# Reviewing a nanobody interface on an integrase DNA-binding domain

A single tyrosine marks this site, set on a strand near a leucine-rich helix, with a cluster of arginines elsewhere on the sheet. The target is an integrase DNA-binding domain-containing protein from Xanthomonadaceae, and the binder is a 119-residue nanobody. Every structure, and every gain, loss or tie described here, is a computed estimate rather than a measurement.

Target sequence: MLTDTKLRSLKPRASVYRMADCTGLAIEVRPTGSKQWRCRYRFAGKANMAALGEYPSMSLQQARAERDRLRALLKGG

Starting nanobody: QVQLVESGGGLVQPGGSLRLSCAASGFTILFNSMYWVRQAPGKGPEWLSHMWSFTNYVKYTDSVKGRFTISRDNAKNTLYLQMNSLKPDDTAVYYCVAVDENYGPRQYWGQGTQVTVSS

The two are predicted to dock like this:
């Protein structure tokens, strides 16, 4: 699971990389230094990955809430 | 067959307003990161605004912050850009861009709509 301490410590690399939180949520670190919230989901039988927002303006708690909302939307769907 | 069709451009006086539309077909804009990008003659593309998928989270470049508003109508599968307090420097072709980050990033561009701000 991610923490704010870990999120702040993540440094850009030459290529994009991701670190998982849980339940499909991950932080994606781009070479520019941008940190993007990503969430795996399934729709119409296919695996997908949404981009939900950007850290730190979207906090870890907000990202987890948006992951839960996305998952609820797809179940109701 | 992904398609993005921009409309709503035109000639407007400084200080005026325009609302651009981007009608999408072949995909659902809610599931994608959506952008407005403009290109003035002789200049490189300027990425003006980003609306992230599934959320109301948006970001603007400093040159348009407070004047332009990106929005989305999911029922019509349409992206909008409300442009207020227009300046001659806003003269450009405006493009709607969808970024599909599933299975590798792909960009889909509309044909663009011309905005001309002149007295």
């Amino acid at each position: 699971m991610l923490t704010d301490t870990k999120l702040r410590s993540l440094k850009p690399r030459a290529s994009v990389y991701r670190m998982a939180d849980c339940t499909g949520l991950a932080i994606e670190v781009r070479p520019t230094g941008s940190k993007q919230w990503r969430c795996r989901y399934r729709f119409a039988g296919k695996a997908n990955m949404a981009a939900l927002g950007e850290y730190p303006s979207m906090s870890l708690q907000q990202a987890r809430a948006e992951r839960d909302r996305l998952r609820a939307l797809l179940k109701g769907g | 067959q992904v398609q993005l069709v921009e409309s709503g451009g035109g000639l407007v006086q400084p200080g005026g307003s325009l609302r651009l539309s981007c009608a999408a077909s072949g995909f659902t804009i809610l599931f994608n990161s959506m952008y407005w990008v403009r290109q003035a003659p002789g200049k490189g593309p300027e990425w003006l605004s980003h609306m992230w998928s599934f959320t109301n989270y948006v970001k603007y470049t400093d040159s348009v912050k407070g004047r332009f508003t990106i929005s989305r109508d999911n029922a019509k599968n349409t992206l909008y850009l409300q442009m207020n307090s227009l300046k001659p420097d806003d003269t450009a072709v405006y493009y709607c861009v969808a970024v599909d980050e599933n299975y590798g990033p792909r960009q889909y561009w509309g044909q663009g709509t011309q905005v001309t701000v002149s007295s």

Numbering is sequential along each chain and follows no antibody scheme. Each mutant is built on, and compared with, the working design, meaning the best one so far. All swaps are in the binder.

## CDR2 against the target's loop and helix

The first mutant combines Tyr57Phe in CDR2 with Asn102Leu in CDR3, and comes out behind in the prediction. Binder Tyr57 lies against target Gly53, Ser57 and Met58 and hydrogen-bonds to that serine, while binder Asn102 touches target Asn48 and bonds to the Met49 backbone. Both swaps remove polar groups, but the mutant has no reliable pose to show which matters.

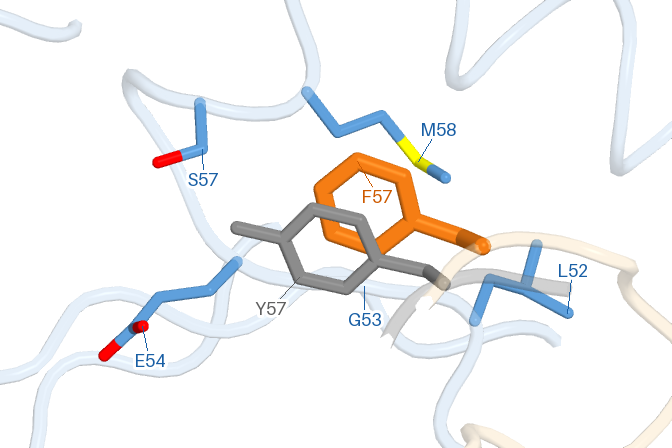
Tyr57Phe beside target Gly53, Ser57 and Met58, with the old side chain gray, the new one orange and target residues blue. Dashes in these pictures mark polar contacts in a single prediction; the text counts only contacts that most of the models share.

With Phe31His in CDR1 and Tyr57Arg, predicted binding is weaker. Binder Phe31 normally rests on target Phe43. Histidine offers a smaller, more polar ring there, and arginine puts a flexible, charged chain against the target loop. Either could loosen the packing, though the placement is too uncertain to tell.

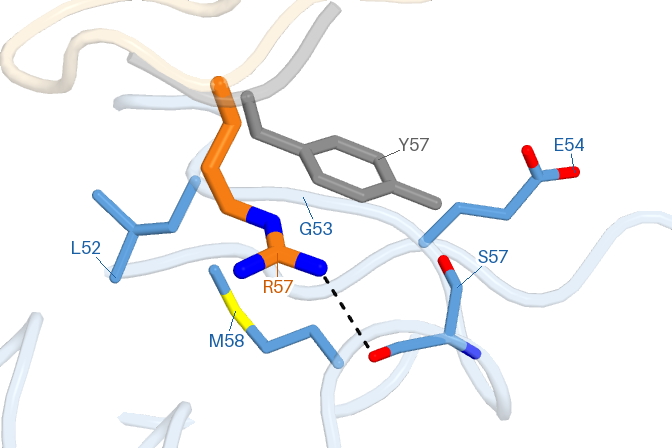
Tyr57Arg near target Gly53, Glu54, Ser57 and Met58.

The mutant carrying Phe54Trp and Tyr57Phe is far superior by the score and becomes the working design. Binder Phe54 contacts target Tyr41, Ala50, Leu52 and Leu70. Tryptophan keeps Tyr41, Leu70 and a backbone hydrogen bond to target Arg69, and adds a hydrogen bond to Tyr41, which its ring NH makes possible. Binder Phe57 gives up the bond to target Ser57 but keeps the loop packing and extends it to target Glu54.

The new bond plausibly helps, although the swaps are not separated. Since Phe57 is tolerated here, Asn102Leu looks the likelier liability in the first mutant.

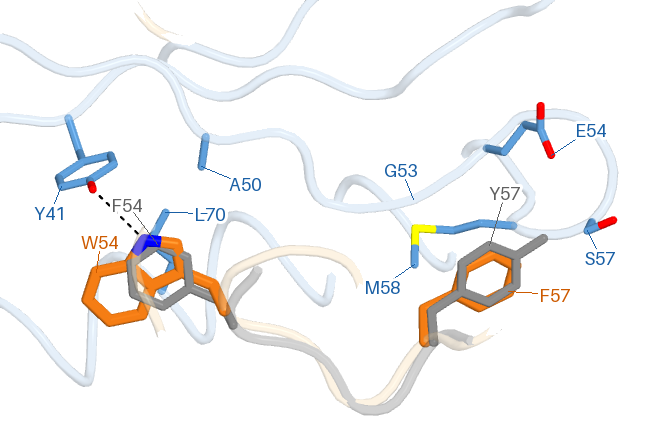
Phe54Trp and Tyr57Phe with target Tyr41, Ala50, Leu70 and the loop around Ser57.

## The strand edge and its neighbours

Together, Phe31Tyr, Ser53Tyr and Glu101Arg are expected to reduce affinity greatly. Binder Ser53 hydrogen-bonds to the backbone of target Ala51, partly through its own backbone, so a large ring may not fit. Binder Glu101 forms salt bridges with target Arg30 and Arg38, which would be expected to repel arginine. The hydroxyl added at position 31 cannot be judged, and no dependable pose emerges.

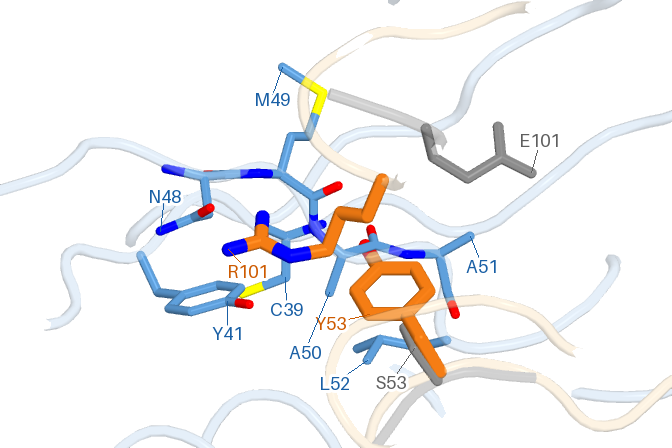
Ser53Tyr and Glu101Arg, laid onto the working design's pose, near target Tyr41 and the Asn48 to Leu52 strand.

Predicted binding is also much reduced by Trp52Arg, Ser53Asn and Phe57Leu. Binder Trp52 covers target Ala51 through Glu54 and hydrogen-bonds to Gln36. The mutant removes both aromatic rings from this stretch and enlarges the serine between them and the strand. With its position unresolved, lost surface fit is only an inference.

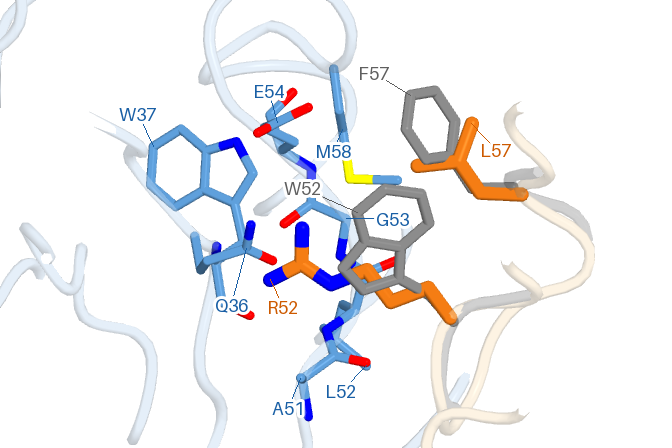
Trp52Arg and Phe57Leu, overlaid on the working design's pose, with target Gln36, Ala51 to Glu54 and Met58.

Phe31Val with Thr55Leu falls far behind in the prediction. Binder Thr55 in CDR2 touches target Leu52 and Glu66 and hydrogen-bonds to the Leu52 backbone. Leucine has no hydroxyl for such a bond, and valine may be too short to reach target Phe43. The model finds no convincing placement.

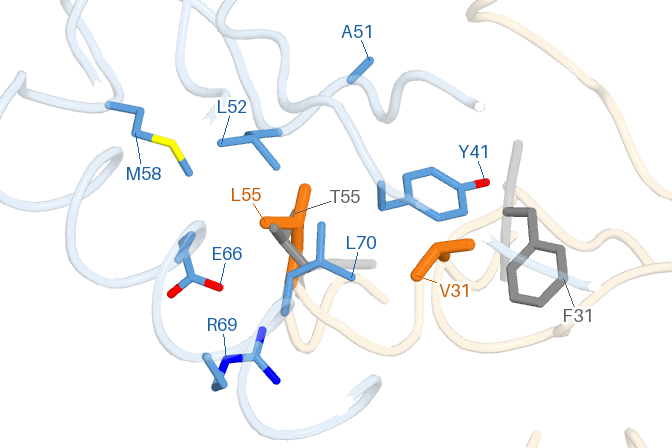
Thr55Leu and Phe31Val, with target Tyr41, Leu52, Glu66 and Arg69 among the residues drawn.

## The arginine cluster and adjoining sheet

For Ser33Arg in CDR1 plus Ser53Asn, predicted binding is much weaker. Binder Ser33 only grazes target Ala51, so it has little contact to lose. Arginine, however, brings positive charge toward an already basic sheet, and asparagine may crowd the backbone pairing at Ala51. Neither idea can be checked against a trustworthy pose.

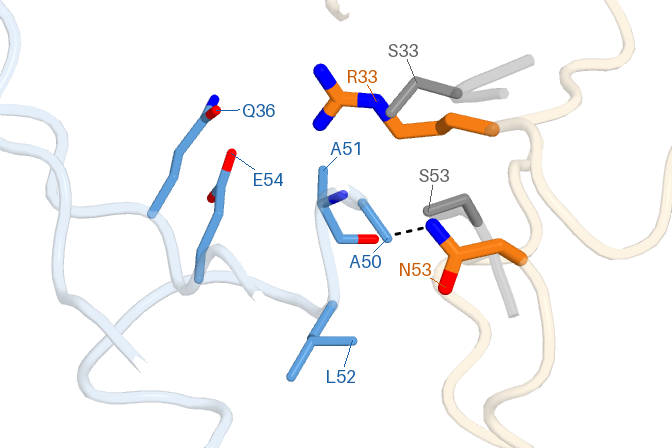
Ser53Asn and Ser33Arg near target Gln36, Ala51 and Leu52.

Pairing Ser33Arg with Glu101Tyr gives a mutant far inferior by the score, again with no settled position. Tyrosine cannot replace the salt bridges from binder Glu101 to target Arg30 and Arg38. Adding a positive charge while removing a negative one probably suits this patch poorly.

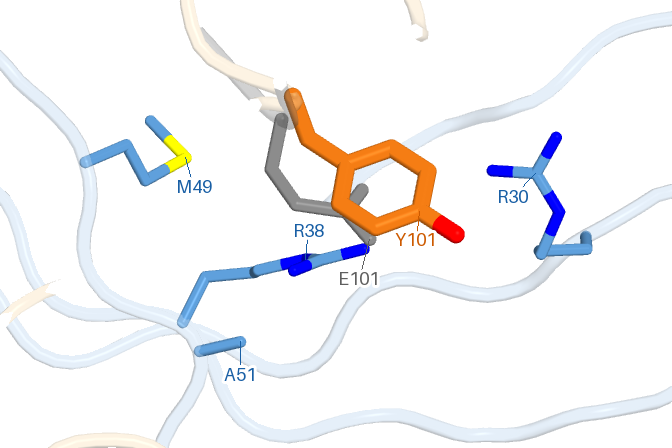
Glu101Tyr with target Arg30, Arg38, Met49 and Ala51.

Phe31Ile and Phe57Ile together are expected to reduce affinity sharply. Both positions stay hydrophobic, but branched chains replace the flat rings against target Phe43 and the loop around Met58. The mutant cannot be placed reliably, which suggests that shape matters at one or both positions.

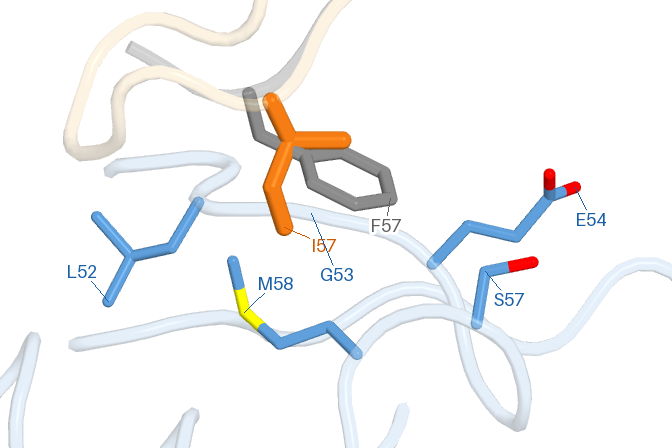
Phe57Ile, superimposed on the working design's pose, beside target Gly53, Glu54, Ser57 and Met58.

Ser33Glu with Trp52Phe comes out ahead in the prediction, and both swaps enter the working design. Binder Glu33 sits against target Ala51 and forms a salt bridge with Arg38. Binder Phe52 still covers target Gln36, Ala51, Leu52 and Gly53, but loses the Gln36 hydrogen bond and the Glu54 contact.

Elsewhere, binder Trp54 gains contact with target Ala50 and binder Lys59 with target Glu54, while Glu101 loses its bridge to Arg30. The new charge pair is a reasonable explanation for the gain, though the smaller ring may also contribute.

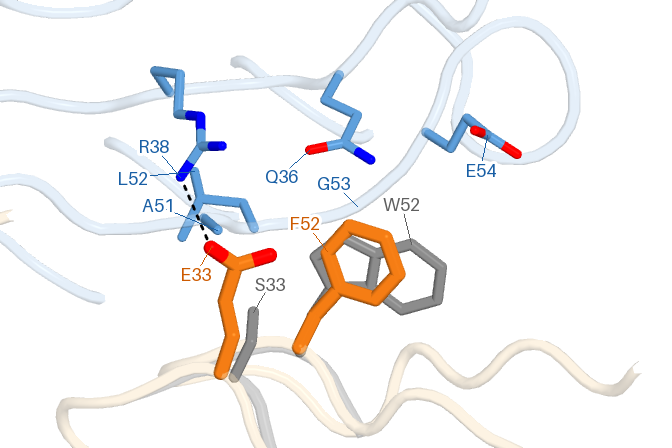
Trp52Phe and Ser33Glu with target Gln36, Arg38 and Ala51 to Glu54.

Predicted binding is improved by Ile29Val, Asn102Thr and Gln107Glu, and all three are carried forward. Binder Thr102 retains the asparagine's packing on target Asn48 and its bond to the Met49 backbone. It drops a hydrogen bond to Asn48 and gains one from its own backbone to target Arg40. Binder Glu101 recovers the Arg30 bridge and presses against Arg38, while Trp54 leaves Ala50.

Binder positions 29 and 107 make no persistent target contact before or after. Thr102 is the most visible change, but indirect help from the other two remains possible.

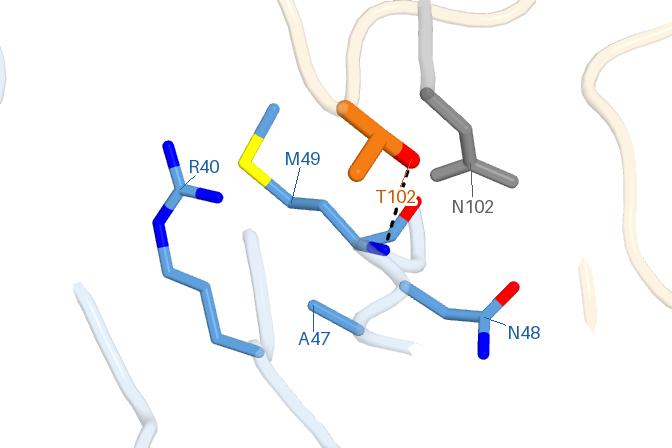
Asn102Thr with target Arg40, Ala47, Asn48 and Met49.

## The CDR2 backbone and flanking side chains

The mutant with Thr55Val and Phe57Ala is far inferior by the score. Valine matches threonine's shape but lacks the hydroxyl for bonding to the target Leu52 backbone. Alanine removes the ring that covers target Gly53, Glu54, Ser57 and Met58. Either loss could explain why no firm pose remains.

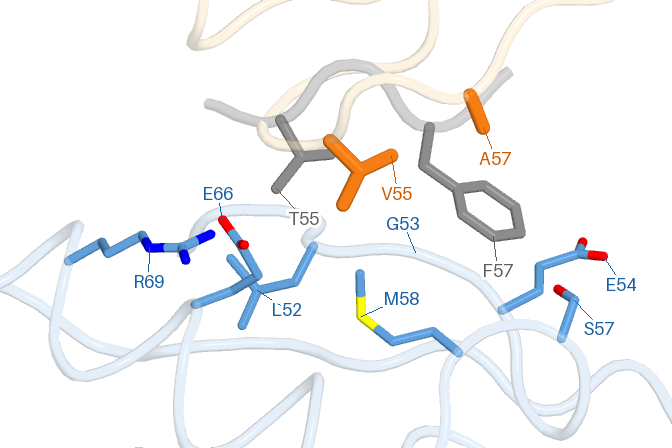
Thr55Val and Phe57Ala near target Leu52, Ser57, Met58 and Glu66.

With Phe52Val and Ser53Pro, predicted binding is far weaker and the arrangement is uncertain. Valine offers less surface to target Gln36 and the strand. Proline has neither a backbone NH nor a hydroxyl, so it is unlikely to reproduce the serine's bonds to target Ala51.

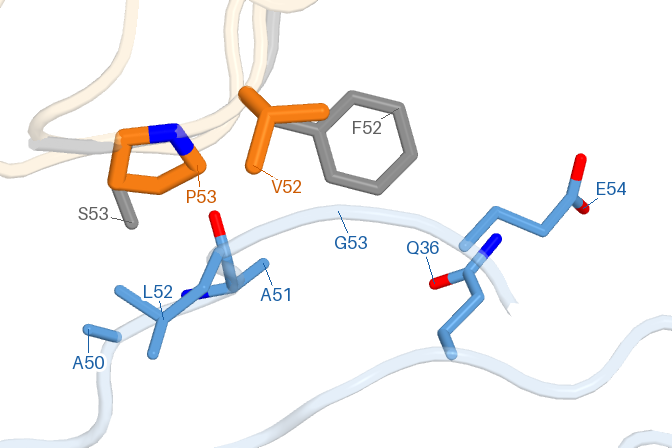
Phe52Val and Ser53Pro, placed on the working design's pose, with target Gln36 and Ala50 to Glu54.

Ser53Thr and Phe57Asn leave the mutant far behind in the prediction, without a credible pose. Threonine keeps the hydroxyl but adds a methyl group close to target Ala51, while asparagine offers the target loop little nonpolar surface. The loss of the ring could be enough by itself, so this does not establish that threonine is excluded.

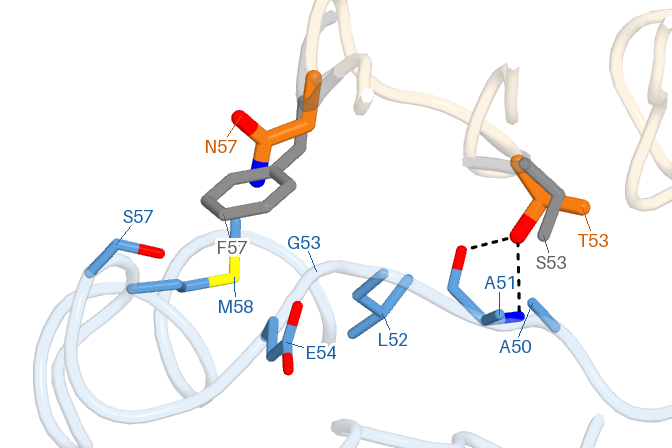
Phe57Asn and Ser53Thr beside target Ala51, Gly53, Ser57 and Met58.

## Aromatic and acidic contacts across the site

Phe31Val combined with Glu33Leu is expected to reduce affinity substantially. The first swap takes the ring away from target Phe43, and the second removes the charge paired with target Arg38. Both are plausible costs, but the model gives no clear placement to separate them.

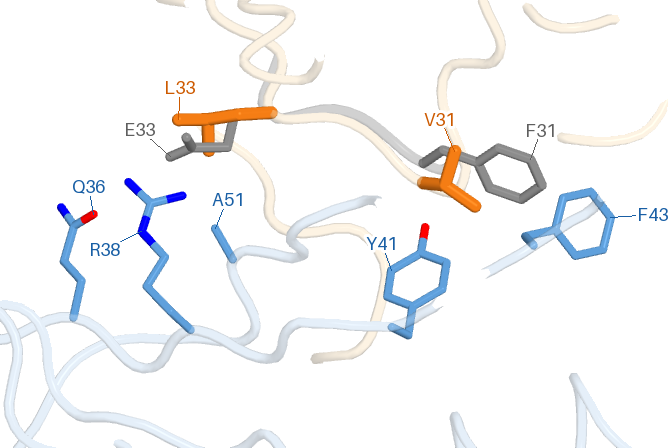
Glu33Leu and Phe31Val, laid onto the working design's pose, with target Arg38, Phe43 and Ala51.

For Trp54Phe, Glu101Asp and Thr102Asn, predicted binding is greatly reduced. Binder Phe54 touches target Leu52, Arg69, Leu70 and Leu73 and keeps the backbone bond to Arg69, but loses both packing and hydrogen bonding with Tyr41. The shorter Asp101 bridges to target Arg38 and no longer to Arg30. Binder Asn102 still touches target Asn48 but lacks the bonds to Arg40 and Met49.

Binder Phe31 also parts from target Phe43, while Thr55 gains contact with Met58. These conservative swaps appear to weaken several anchors at once, and none can be singled out.

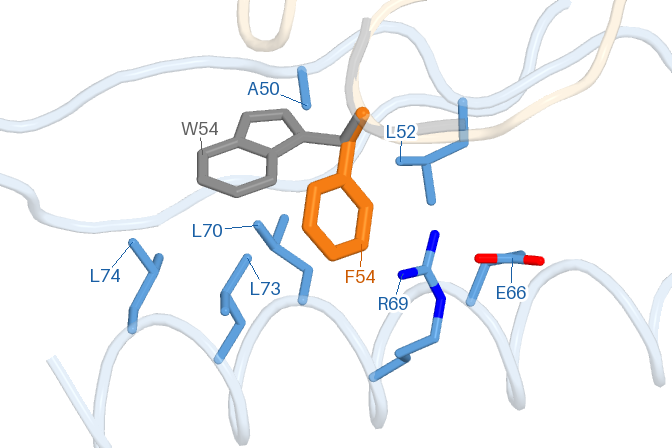
Trp54Phe with target Leu52, Arg69, Leu70 and Leu73.

## The interface as a whole

The best design carries Ile29Val, Ser33Glu, Trp52Phe, Phe54Trp, Tyr57Phe, Asn102Thr and Gln107Glu. It is far superior to the start by the score, and its interface is modelled with confidence.

Final nanobody: QVQLVESGGGLVQPGGSLRLSCAASGFTVLFNEMYWVRQAPGKGPEWLSHMFSWTNFVKYTDSVKGRFTISRDNAKNTLYLQMNSLKPDDTAVYYCVAVDETYGPREYWGQGTQVTVSS

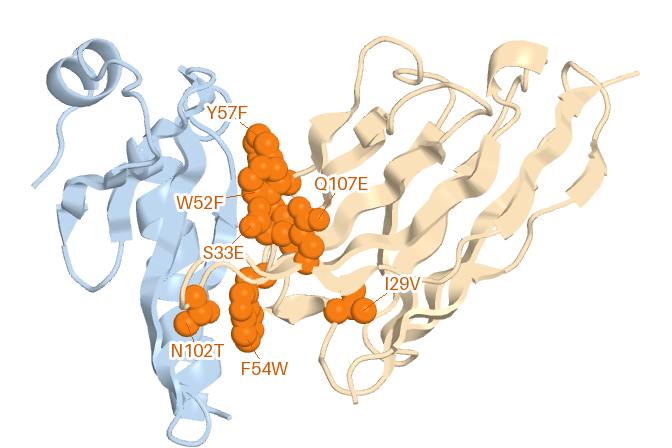
The final complex, with the target pale blue, the binder pale orange and side chains that differ from the start as orange spheres.

The predictions favor a CDR2 that alternates rings with small hydroxyl side chains. Binder Trp54 meets target Tyr41 and the helix leucines, while Phe52 and Phe57 cover the adjoining strand and loop. Binder Ser53 and Thr55 bond to the target backbone at Ala51 and Leu52. In CDR1, Phe31 supplies a ring for target Phe43.

The target's arginines favor glutamates at binder positions 33 and 101, even with target Glu28 close to the latter. Binder Thr102 offers a compact polar residue beside target Arg40, Asn48 and Met49. Binder Lys59 pairs with target Glu54, though it is never varied.

The predictions argue against positive charge at binder positions 33 and 101, nonaromatic residues at 52 and 57, and purely hydrophobic ones at 55 and 102. Every mutant that replaces Phe31 or Ser53 also falls behind. Because all swaps come in groups, these are preferences inferred from combinations.